# Shaping a nanobody against a bacterial deaminase

The starting design is a 112-residue nanobody that sets all three of its CDR loops against a deaminase from a Marinimicrobia bacterium, at a site made of strands, a helix and nearby loops.

Target sequence: MTEKRNRVSWSEYFMNIAREVATRSTCDRKSVGAVIVRGKTILSTGYNGSIKGVEHCDDVGHEMENDHCVRTIHAEANAIVQAAKHGIRIEESEIYVTASPCYNCFKMIANSGINKIYFGEFYRDENVIELAKLLDIGLTDLSK

Starting nanobody: EVQLVESGGGLVQAGGSLRLSCVASGIDIERVLMAWYRQPPGNERDWVATIFPDVTDYADSVKGRFTVSRDNAKNTLYLQMNSLEPEDTATYYCWDQVDKIWGQGTLVTVSS

Predicted complex (target, then binder):
């Protein structure tokens, strides 16, 4: 007895994982997830969120609620930093991110040696497009 | 695998127009950065235009005269060339940035 199966493409598979990663985001404005992949192996993940444990250091009388210093870190940056923390080489890899990277995250991606970017939602940044062309870093829009 | 086939080149007089086509297979050109390049006789390949996804950009030498577009249903990239000048004479190539694939090229000759 033969059954037909509809297997998602590899790019769809990894983007779906990036979307699941995004569900852990601590940002109430936009949930973004990122997955770094080489040879179909997931190397690292990251979601955008606040820096945990920020403390008002020299003020022993202040509560955490008086400390508003909550800085969001982008999903792409967190994925890269997580790889660095665990000693995982990400050169010559791909990144799947649920929203196209901003200019700052693109620069980090480029300098990390990642050479292909897949994204699920396009946010126009002409500097990113120009640099991707110059640096020969692939951009693929998976929303289409 | 990925294949790009250019067509539409030919001989045209200065001031004339041509539309080049690049039919793609093995990729969805709506998803990737596509570009047109040209190689004048005896020279290196020069960038002409880029489209990704709906953002277009042009070399200064062709801005206002050339228009890049695509037909997603036909998976075809176009270059509309107007007000052609003899210096536009070149072999024109389409380029798939992600797969790093060139087409075979189509020759455009602009006579005075």
């Amino acid at each position: 007895m033969t059954e037909k199966r509809n297997r998602v493409s590899w790019s769809e598979y990894f983007m779906n994982i990036a979307r699941e990663v995004a569900t852990r985001s601590t940002c109430d404005r936009k949930s973004v997830g990122a997955v770094i992949v080489r040879g179909k192996t997931i190397l690292s993940t990251g979601y955008n969120g606040s820096i945990k444990g920020v403390e008002h250091c020299d003020d022993v009388g202040h509560e955490m609620e008086n400390d508003h210093c909550v800085r969001t870190i982008h999903a792409e940056a967190n994925a890269i930093v997580q790889a660095a923390k665990h000693g995982i080489r990400i050169e010559e890899s791909e990144i799947y991110v649920t929203a196209s990277p901003c200019y700052n995250c693109f620069k980090m991606i480029a300098n990390s040696g990642i050479n292909k970017i897949y994204f699920g939602e396009f946010y126009r940044d002409e500097n990113v497009i120009e640099l991707a062309k110059l640096l020969d870093i692939g951009l693929t829009d998976l929303s289409k | 695998e990925v294949q790009l086939v250019e067509s539409g080149g030919g001989l045209v007089q200065a001031g004339g127009s041509l539309r080049l086509s690049c039919v793609a297979s093995g990729i969805d050109i709506e998803r990737v950065l596509m570009a047109w390049y040209r190689q004048p006789p005896g020279n290196e390949r020069d960038w002409v235009a880029t489209i990704f996804p709906d953002v277009t950009d042009y070399a200064d030498s062709v801005k206002g005269r050339f228009t890049v577009s695509r037909d997603n249903a036909k998976n075809t990239l176009y270059l509309q060339m107007n007000s052609l000048e003899p210096e536009d004479t070149a072999t024109y190539y389409c380029w798939d940035q992600v797969d790093k694939i060139w087409g075979q090229g189509t020759l455009v000759t602009v006579s005075s």

Every structure and binding effect here is computed rather than measured. Residues are numbered sequentially along each chain, not by an antibody scheme.

In CDR1, R31 pairs its backbone with that of target D141, while both E30 and R31 reach target K144. In CDR2, F52 lies against target F119, I129, L139 and D141, and P53 and V55 meet target F122. In CDR3, Q97 hydrogen-bonds to the target backbone at A132 and I137, and K100 forms a salt bridge with target D136.

Each round makes replacements in the baseline, the best design so far, and is judged against it.

## Round 1: F52→M

If F52→M goes into the binder, is the complex expected to be more or less stable? Much less stable, by prediction.

The phenylalanine ring covers a largely hydrophobic target patch around F119, I129 and L139. With methionine, the binder has no reliably modelled position. This particular interface may have too little support elsewhere to trade a rigid ring for a flexible chain. The starting design remains the baseline.

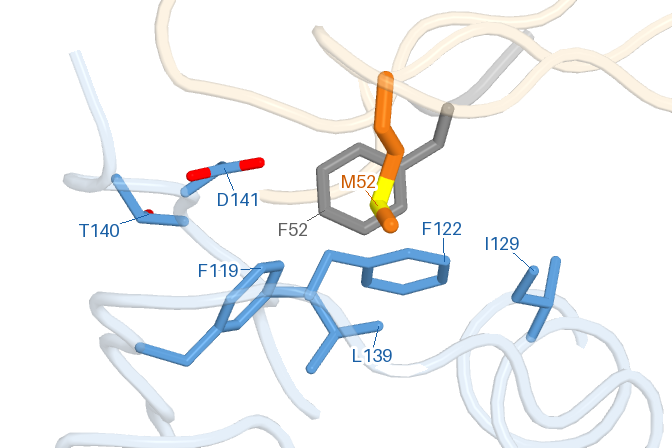
F52→M beside target F119, I129 and L139, with the old side chain gray, the new one orange and target residues blue. In every panel, a dashed line is a polar contact in that particular model; a bond that most other predictions lack is treated as absent in the text.

## Round 2: F52→Y/Q97→T

Weaker or stronger: the binder with F52→Y/Q97→T? Far weaker in the prediction, so both replacements are dropped.

Tyrosine brings a hydroxyl to the hydrophobic patch, and threonine may be too short for glutamine's hydrogen bonds to target A132 and I137. Either could be costly, but no dependable structure emerges, and their effects cannot be separated.

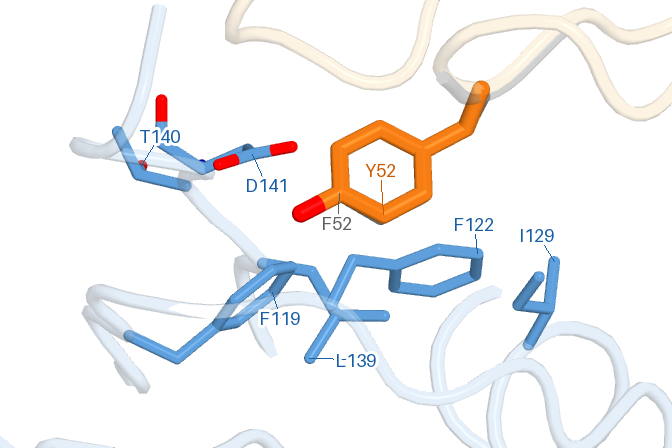
F52→Y laid onto the earlier design's pose, near target F119, I129 and L139.

## Round 3: K100→Y

How does K100→Y change affinity for the target? It is predicted to lower it sharply.

Binder K100 pairs its positive charge with target D136, a salt bridge that neutral tyrosine cannot make. The variant cannot be placed with confidence, which suggests that the charge pair helps hold CDR3 or that a ring fits poorly here. Lysine stays.

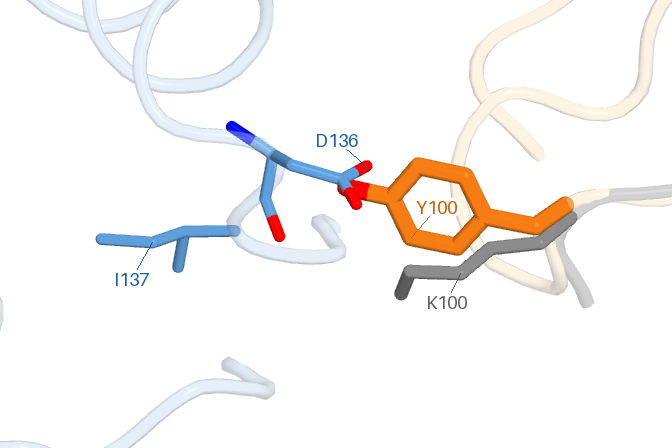
K100→Y laid onto the earlier design's pose, with target D136 and I137.

## Round 4: V32→S/F52→M

What happens to binding when the binder carries V32→S/F52→M? Predicted binding deteriorates greatly, and the baseline stands.

In CDR1, V32 only grazes target L139 and T140, and serine offers still less nonpolar surface. No trustworthy arrangement of the complex is found. Because F52→M alone does similar damage in this background, the result says little about serine.

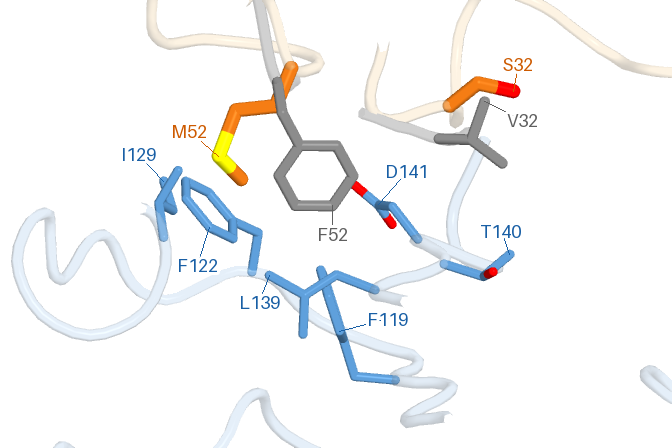
V32→S/F52→M laid onto the earlier design's pose, near target F119, I129, L139 and T140.

## Round 5: V32→I/P53→K

Can you predict the effect of V32→I/P53→K on complex formation? It is predicted to be strongly favoured, and this variant becomes the baseline.

The larger I32 rests against target T140. In CDR2, K53 keeps proline's contact with target F122 and adds a salt bridge to D141. Lysine suits such a spot, with a hydrocarbon stem for the ring and a charged tip for the acid.

CDR1 also gives up its contacts with target K144. Binder R31 gains hydrogen bonds to the target backbone at D141 and S143, and binder L33 pairs backbones with target L139. Closer pairing along this target strand plausibly contributes, though neither replacement can take the credit alone.

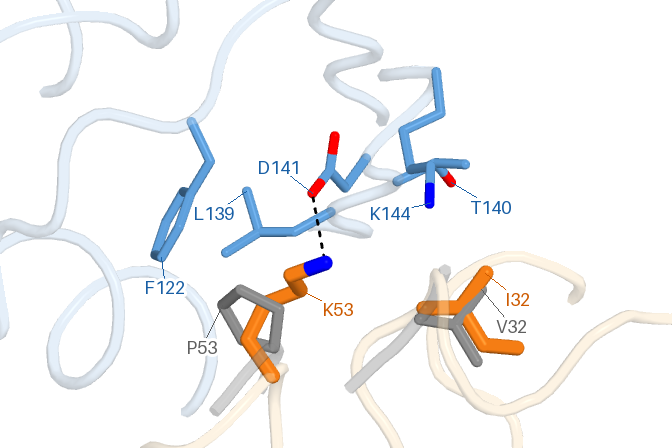
V32→I/P53→K with target F122, L139, T140, D141 and K144.

## Round 6: F52→M

If F52→M goes into the present baseline, is the complex expected to be more or less stable? More stable, by prediction, and the replacement is carried forward.

Methionine keeps the ring's contacts with target F119, I129 and L139 but not F122, while binder V55 loses touch with target E126. These losses do not explain a gain. Perhaps a flexible chain fits the patch better once I32 and K53 are in place. The comparison with round 1 shows that the same replacement can have opposite effects in different backgrounds.

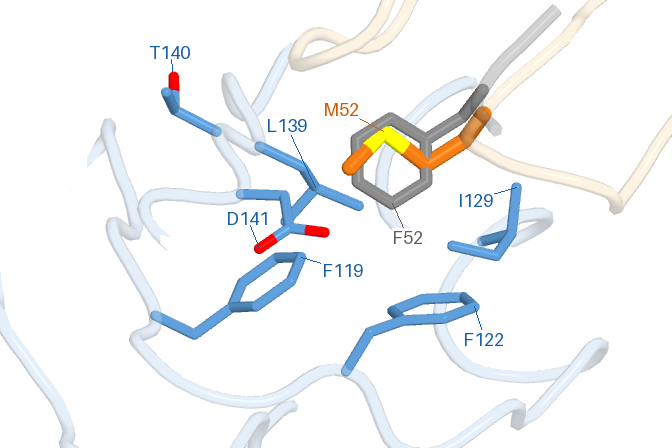
F52→M with target F119, F122, I129 and L139.

## Round 7: R31→H

Weaker or stronger: the binder with R31→H? Much weaker, as computed.

Histidine preserves the backbone pairing with target D141 and lies against that residue, but arginine's additional hydrogen bonds to the D141 and S143 backbone disappear. The short ring probably cannot match arginine's reach and array of hydrogen-bond donors. The baseline keeps R31.

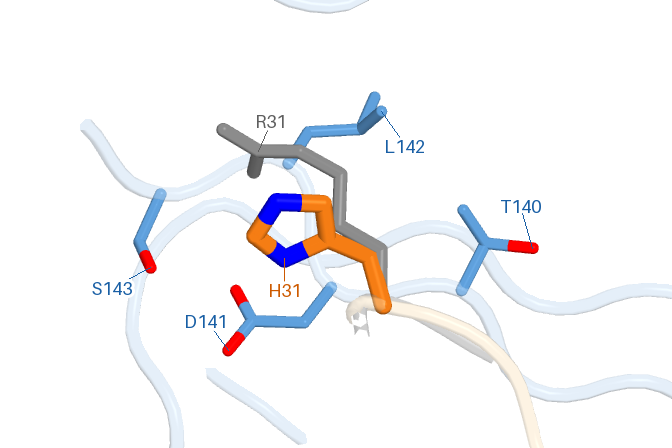
R31→H with target T140, D141, L142 and S143.

## Round 8: I32→Y

How does I32→Y change affinity for the target? Predicted affinity falls steeply, so isoleucine stays.

Both side chains touch target T140. Elsewhere, binder M52 and V55 pick up target D141 and F122, respectively, while binder T50 loses target K133. The contacts give no clear cause, although the bulky ring may shift how the binder sits.

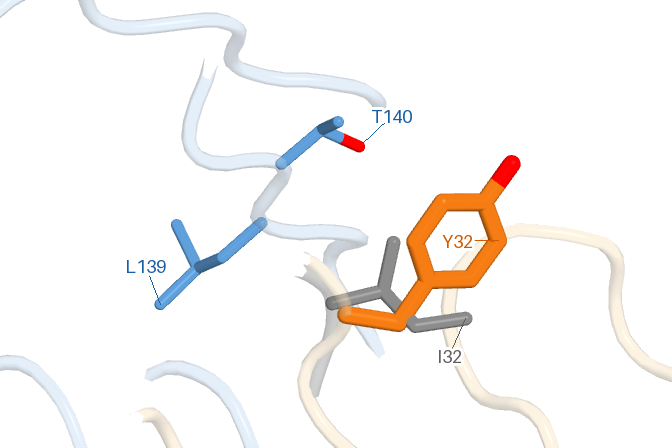
I32→Y with target L139 and T140.

## Round 9: R31→K/D54→Y

What happens to binding when the binder carries R31→K/D54→Y? It is expected to deteriorate severely, and neither replacement is kept.

Lysine retains the charge of R31 but lacks its branched hydrogen-bonding head. In CDR2, tyrosine removes the acid that pairs with target R124. The variant's placement is uncertain, and either change, or both, could be responsible.

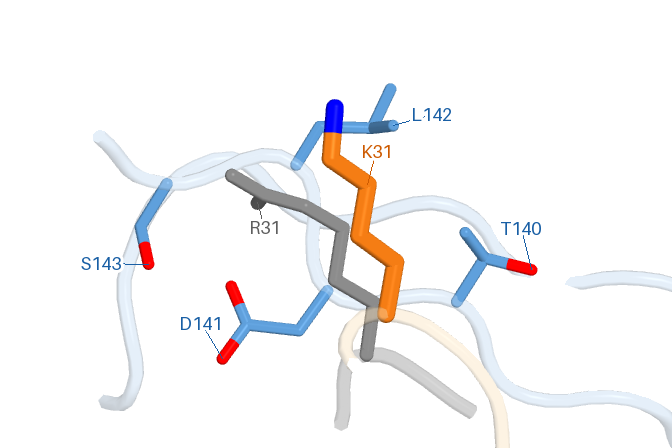
R31→K with target T140, D141, L142 and S143.

## Round 10: W95→R

What do you predict W95→R does to complex formation? It is predicted to leave it about unchanged, and the baseline keeps tryptophan.

In CDR3, W95 only brushes target D136, whereas arginine forms a salt bridge with it. Binder L33 and V98 gain contact with target A132 and L139, respectively, and binder Q97 loses its packing against target I137. A new salt bridge need not pay off, perhaps because charged groups must shed water to pair.

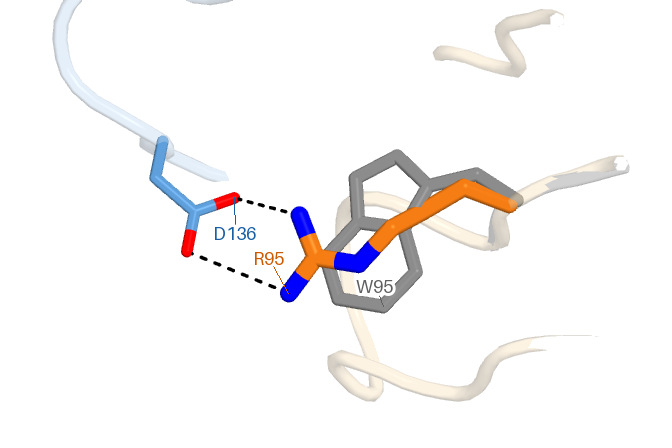
W95→R with target D136.

## Round 11: R31→Y/Q97→P

If R31→Y/Q97→P goes into the binder, is the complex more or less stable? Far less stable, according to the computation, so the pair is discarded.

Both original residues hydrogen-bond to the target backbone, R31 at D141 and S143, and Q97 at A132 and I137. Tyrosine is a poor mimic of arginine, and proline has no donor and constrains the loop. No convincing pose results, possibly because two anchors are disturbed together.

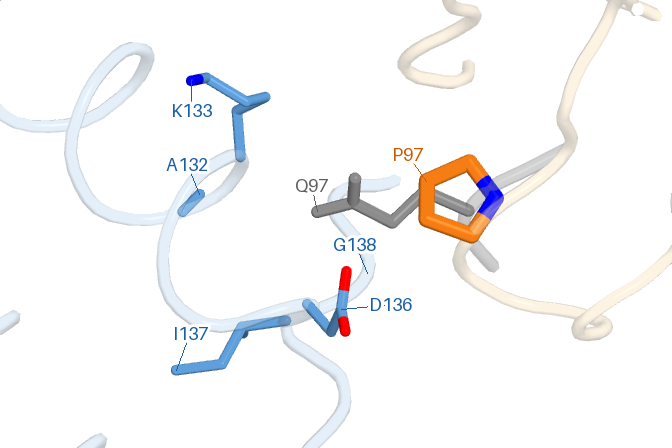
Q97→P laid onto the earlier design's pose, near target A132, D136 and I137.

## Round 12: L33→M

Weaker or stronger: the binder with L33→M? Neither, by prediction, and leucine stays.

At this CDR1 position, methionine keeps the backbone bond and packing with target L139 and also reaches I129, A132 and K133 on the target helix. Binder V55 gains target F122, binder T50 loses K133, and binder D57 is no longer close to target E130. The gains and losses may simply cancel.

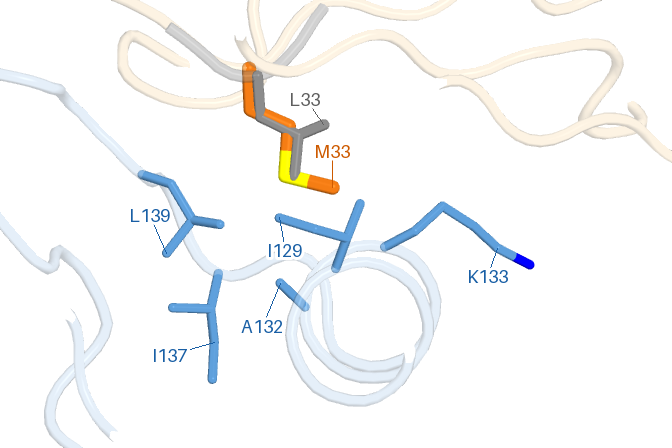
L33→M with target I129, A132, K133 and L139.

## Round 13: T50→I/D54→G

How does T50→I/D54→G change affinity for the target? It is predicted to lower it, leaving the baseline as it is.

In CDR2, isoleucine keeps threonine's contact with target K133 and adds I129. Glycine gives up the salt bridge to target R124 and makes no lasting contact. The lost charge pair, or a looser loop, may outweigh the added packing, but neither replacement is tested alone.

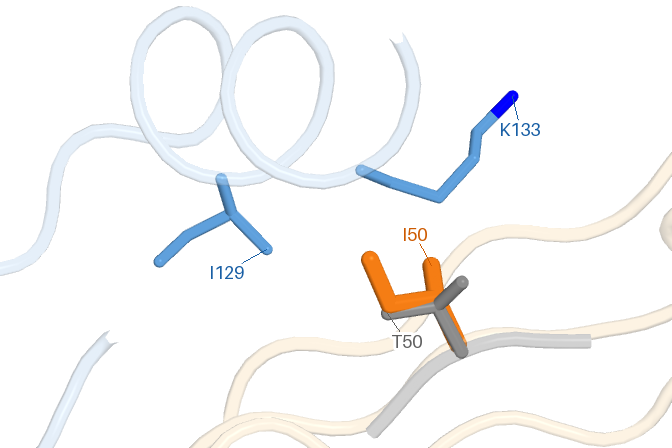
T50→I with target I129 and K133.

## Round 14: L33→F

What happens to binding when the binder carries L33→F? Modelled binding becomes much worse, so L33 is retained.

Phenylalanine keeps the backbone bond to target L139 and touches the same helix residues as methionine does, and binder T50 again loses target K133. These shared contacts cannot explain the different outcomes. A rigid ring may crowd a space that leucine and methionine fit.

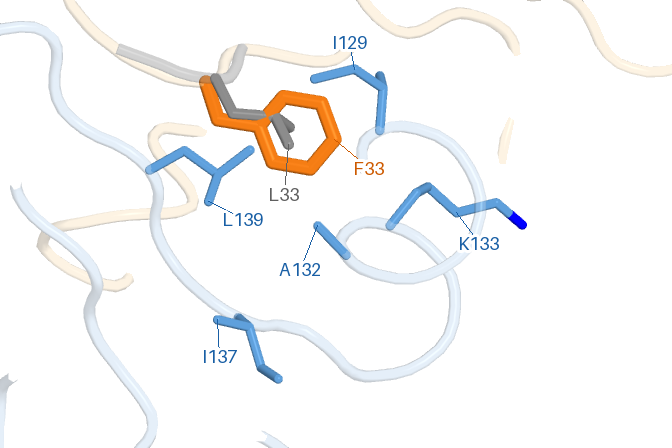
L33→F with target I129, A132, K133 and L139.

## Round 15: M52→R

Can you predict how M52→R affects complex formation? It is predicted to be strongly disfavoured.

Binder M52 sits against target F119, I129 and L139, all nonpolar. Arginine would bring a charge into that patch, probably at a high cost in lost hydration, and the variant finds no reliable pose. Methionine stays.

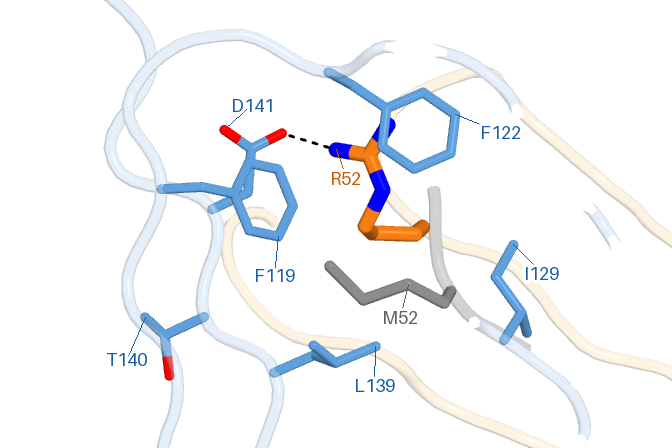
M52→R laid onto the earlier design's pose, near target F119, I129 and L139.

## Round 16: D57→L

If D57→L goes into the binder, is the complex more or less stable? More stable, as modelled, and the replacement joins the baseline.

In CDR2, D57 holds a negative charge close to target E130, another acid. Leucine instead nestles against I129 and E130 on the target helix. Binder V55 regains target E126, and binder V98 gains L139. Relief of repulsion and added nonpolar contact probably both help.

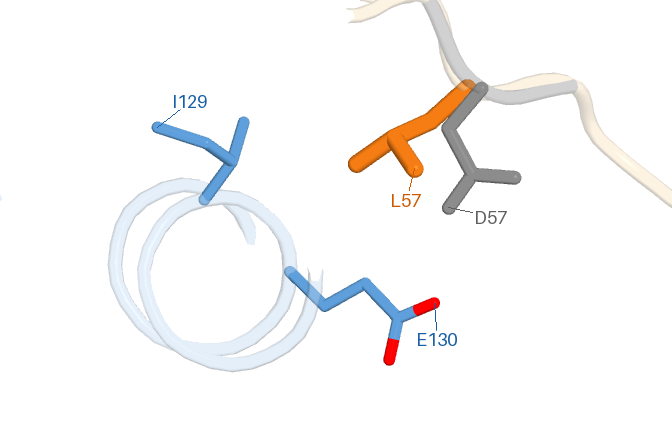
D57→L with target I129 and E130.

## The resulting design

The best design carries V32→I/F52→M/P53→K/D57→L. It is predicted to bind far better than the start, and its interface is modelled with confidence.

Final nanobody: EVQLVESGGGLVQAGGSLRLSCVASGIDIERILMAWYRQPPGNERDWVATIMKDVTLYADSVKGRFTVSRDNAKNTLYLQMNSLEPEDTATYYCWDQVDKIWGQGTLVTVSS

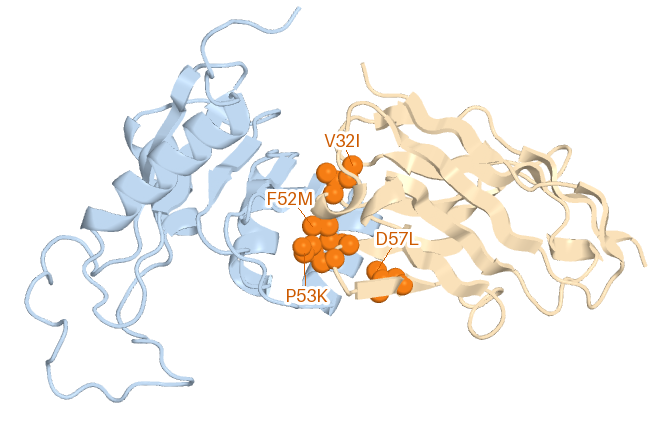
The whole final complex, with the target pale blue, the binder pale orange and side chains that differ from the start as orange spheres.

## What this target wants from a binder

Along the target strand from L139 to D141, the predictions favour backbone pairing through binder positions 31 and 33. They prefer arginine at 31 for its extra hydrogen bonds, isoleucine at 32, and leucine or methionine at 33.

The target's hydrophobic patch of F119, I129 and L139 suits a nonpolar residue at binder position 52, with methionine preferred only once I32 and K53 are present. Around it, the favoured designs match charges: binder K53 with target D141, binder D54 with target R124, and binder K100 with target D136. They also keep binder Q97 bonded to the target backbone and place leucine at 57 against the helix.

The predictions argue against aromatic rings at binder positions 31 to 33 and 100, a positive charge at 52, and an acid facing target E130.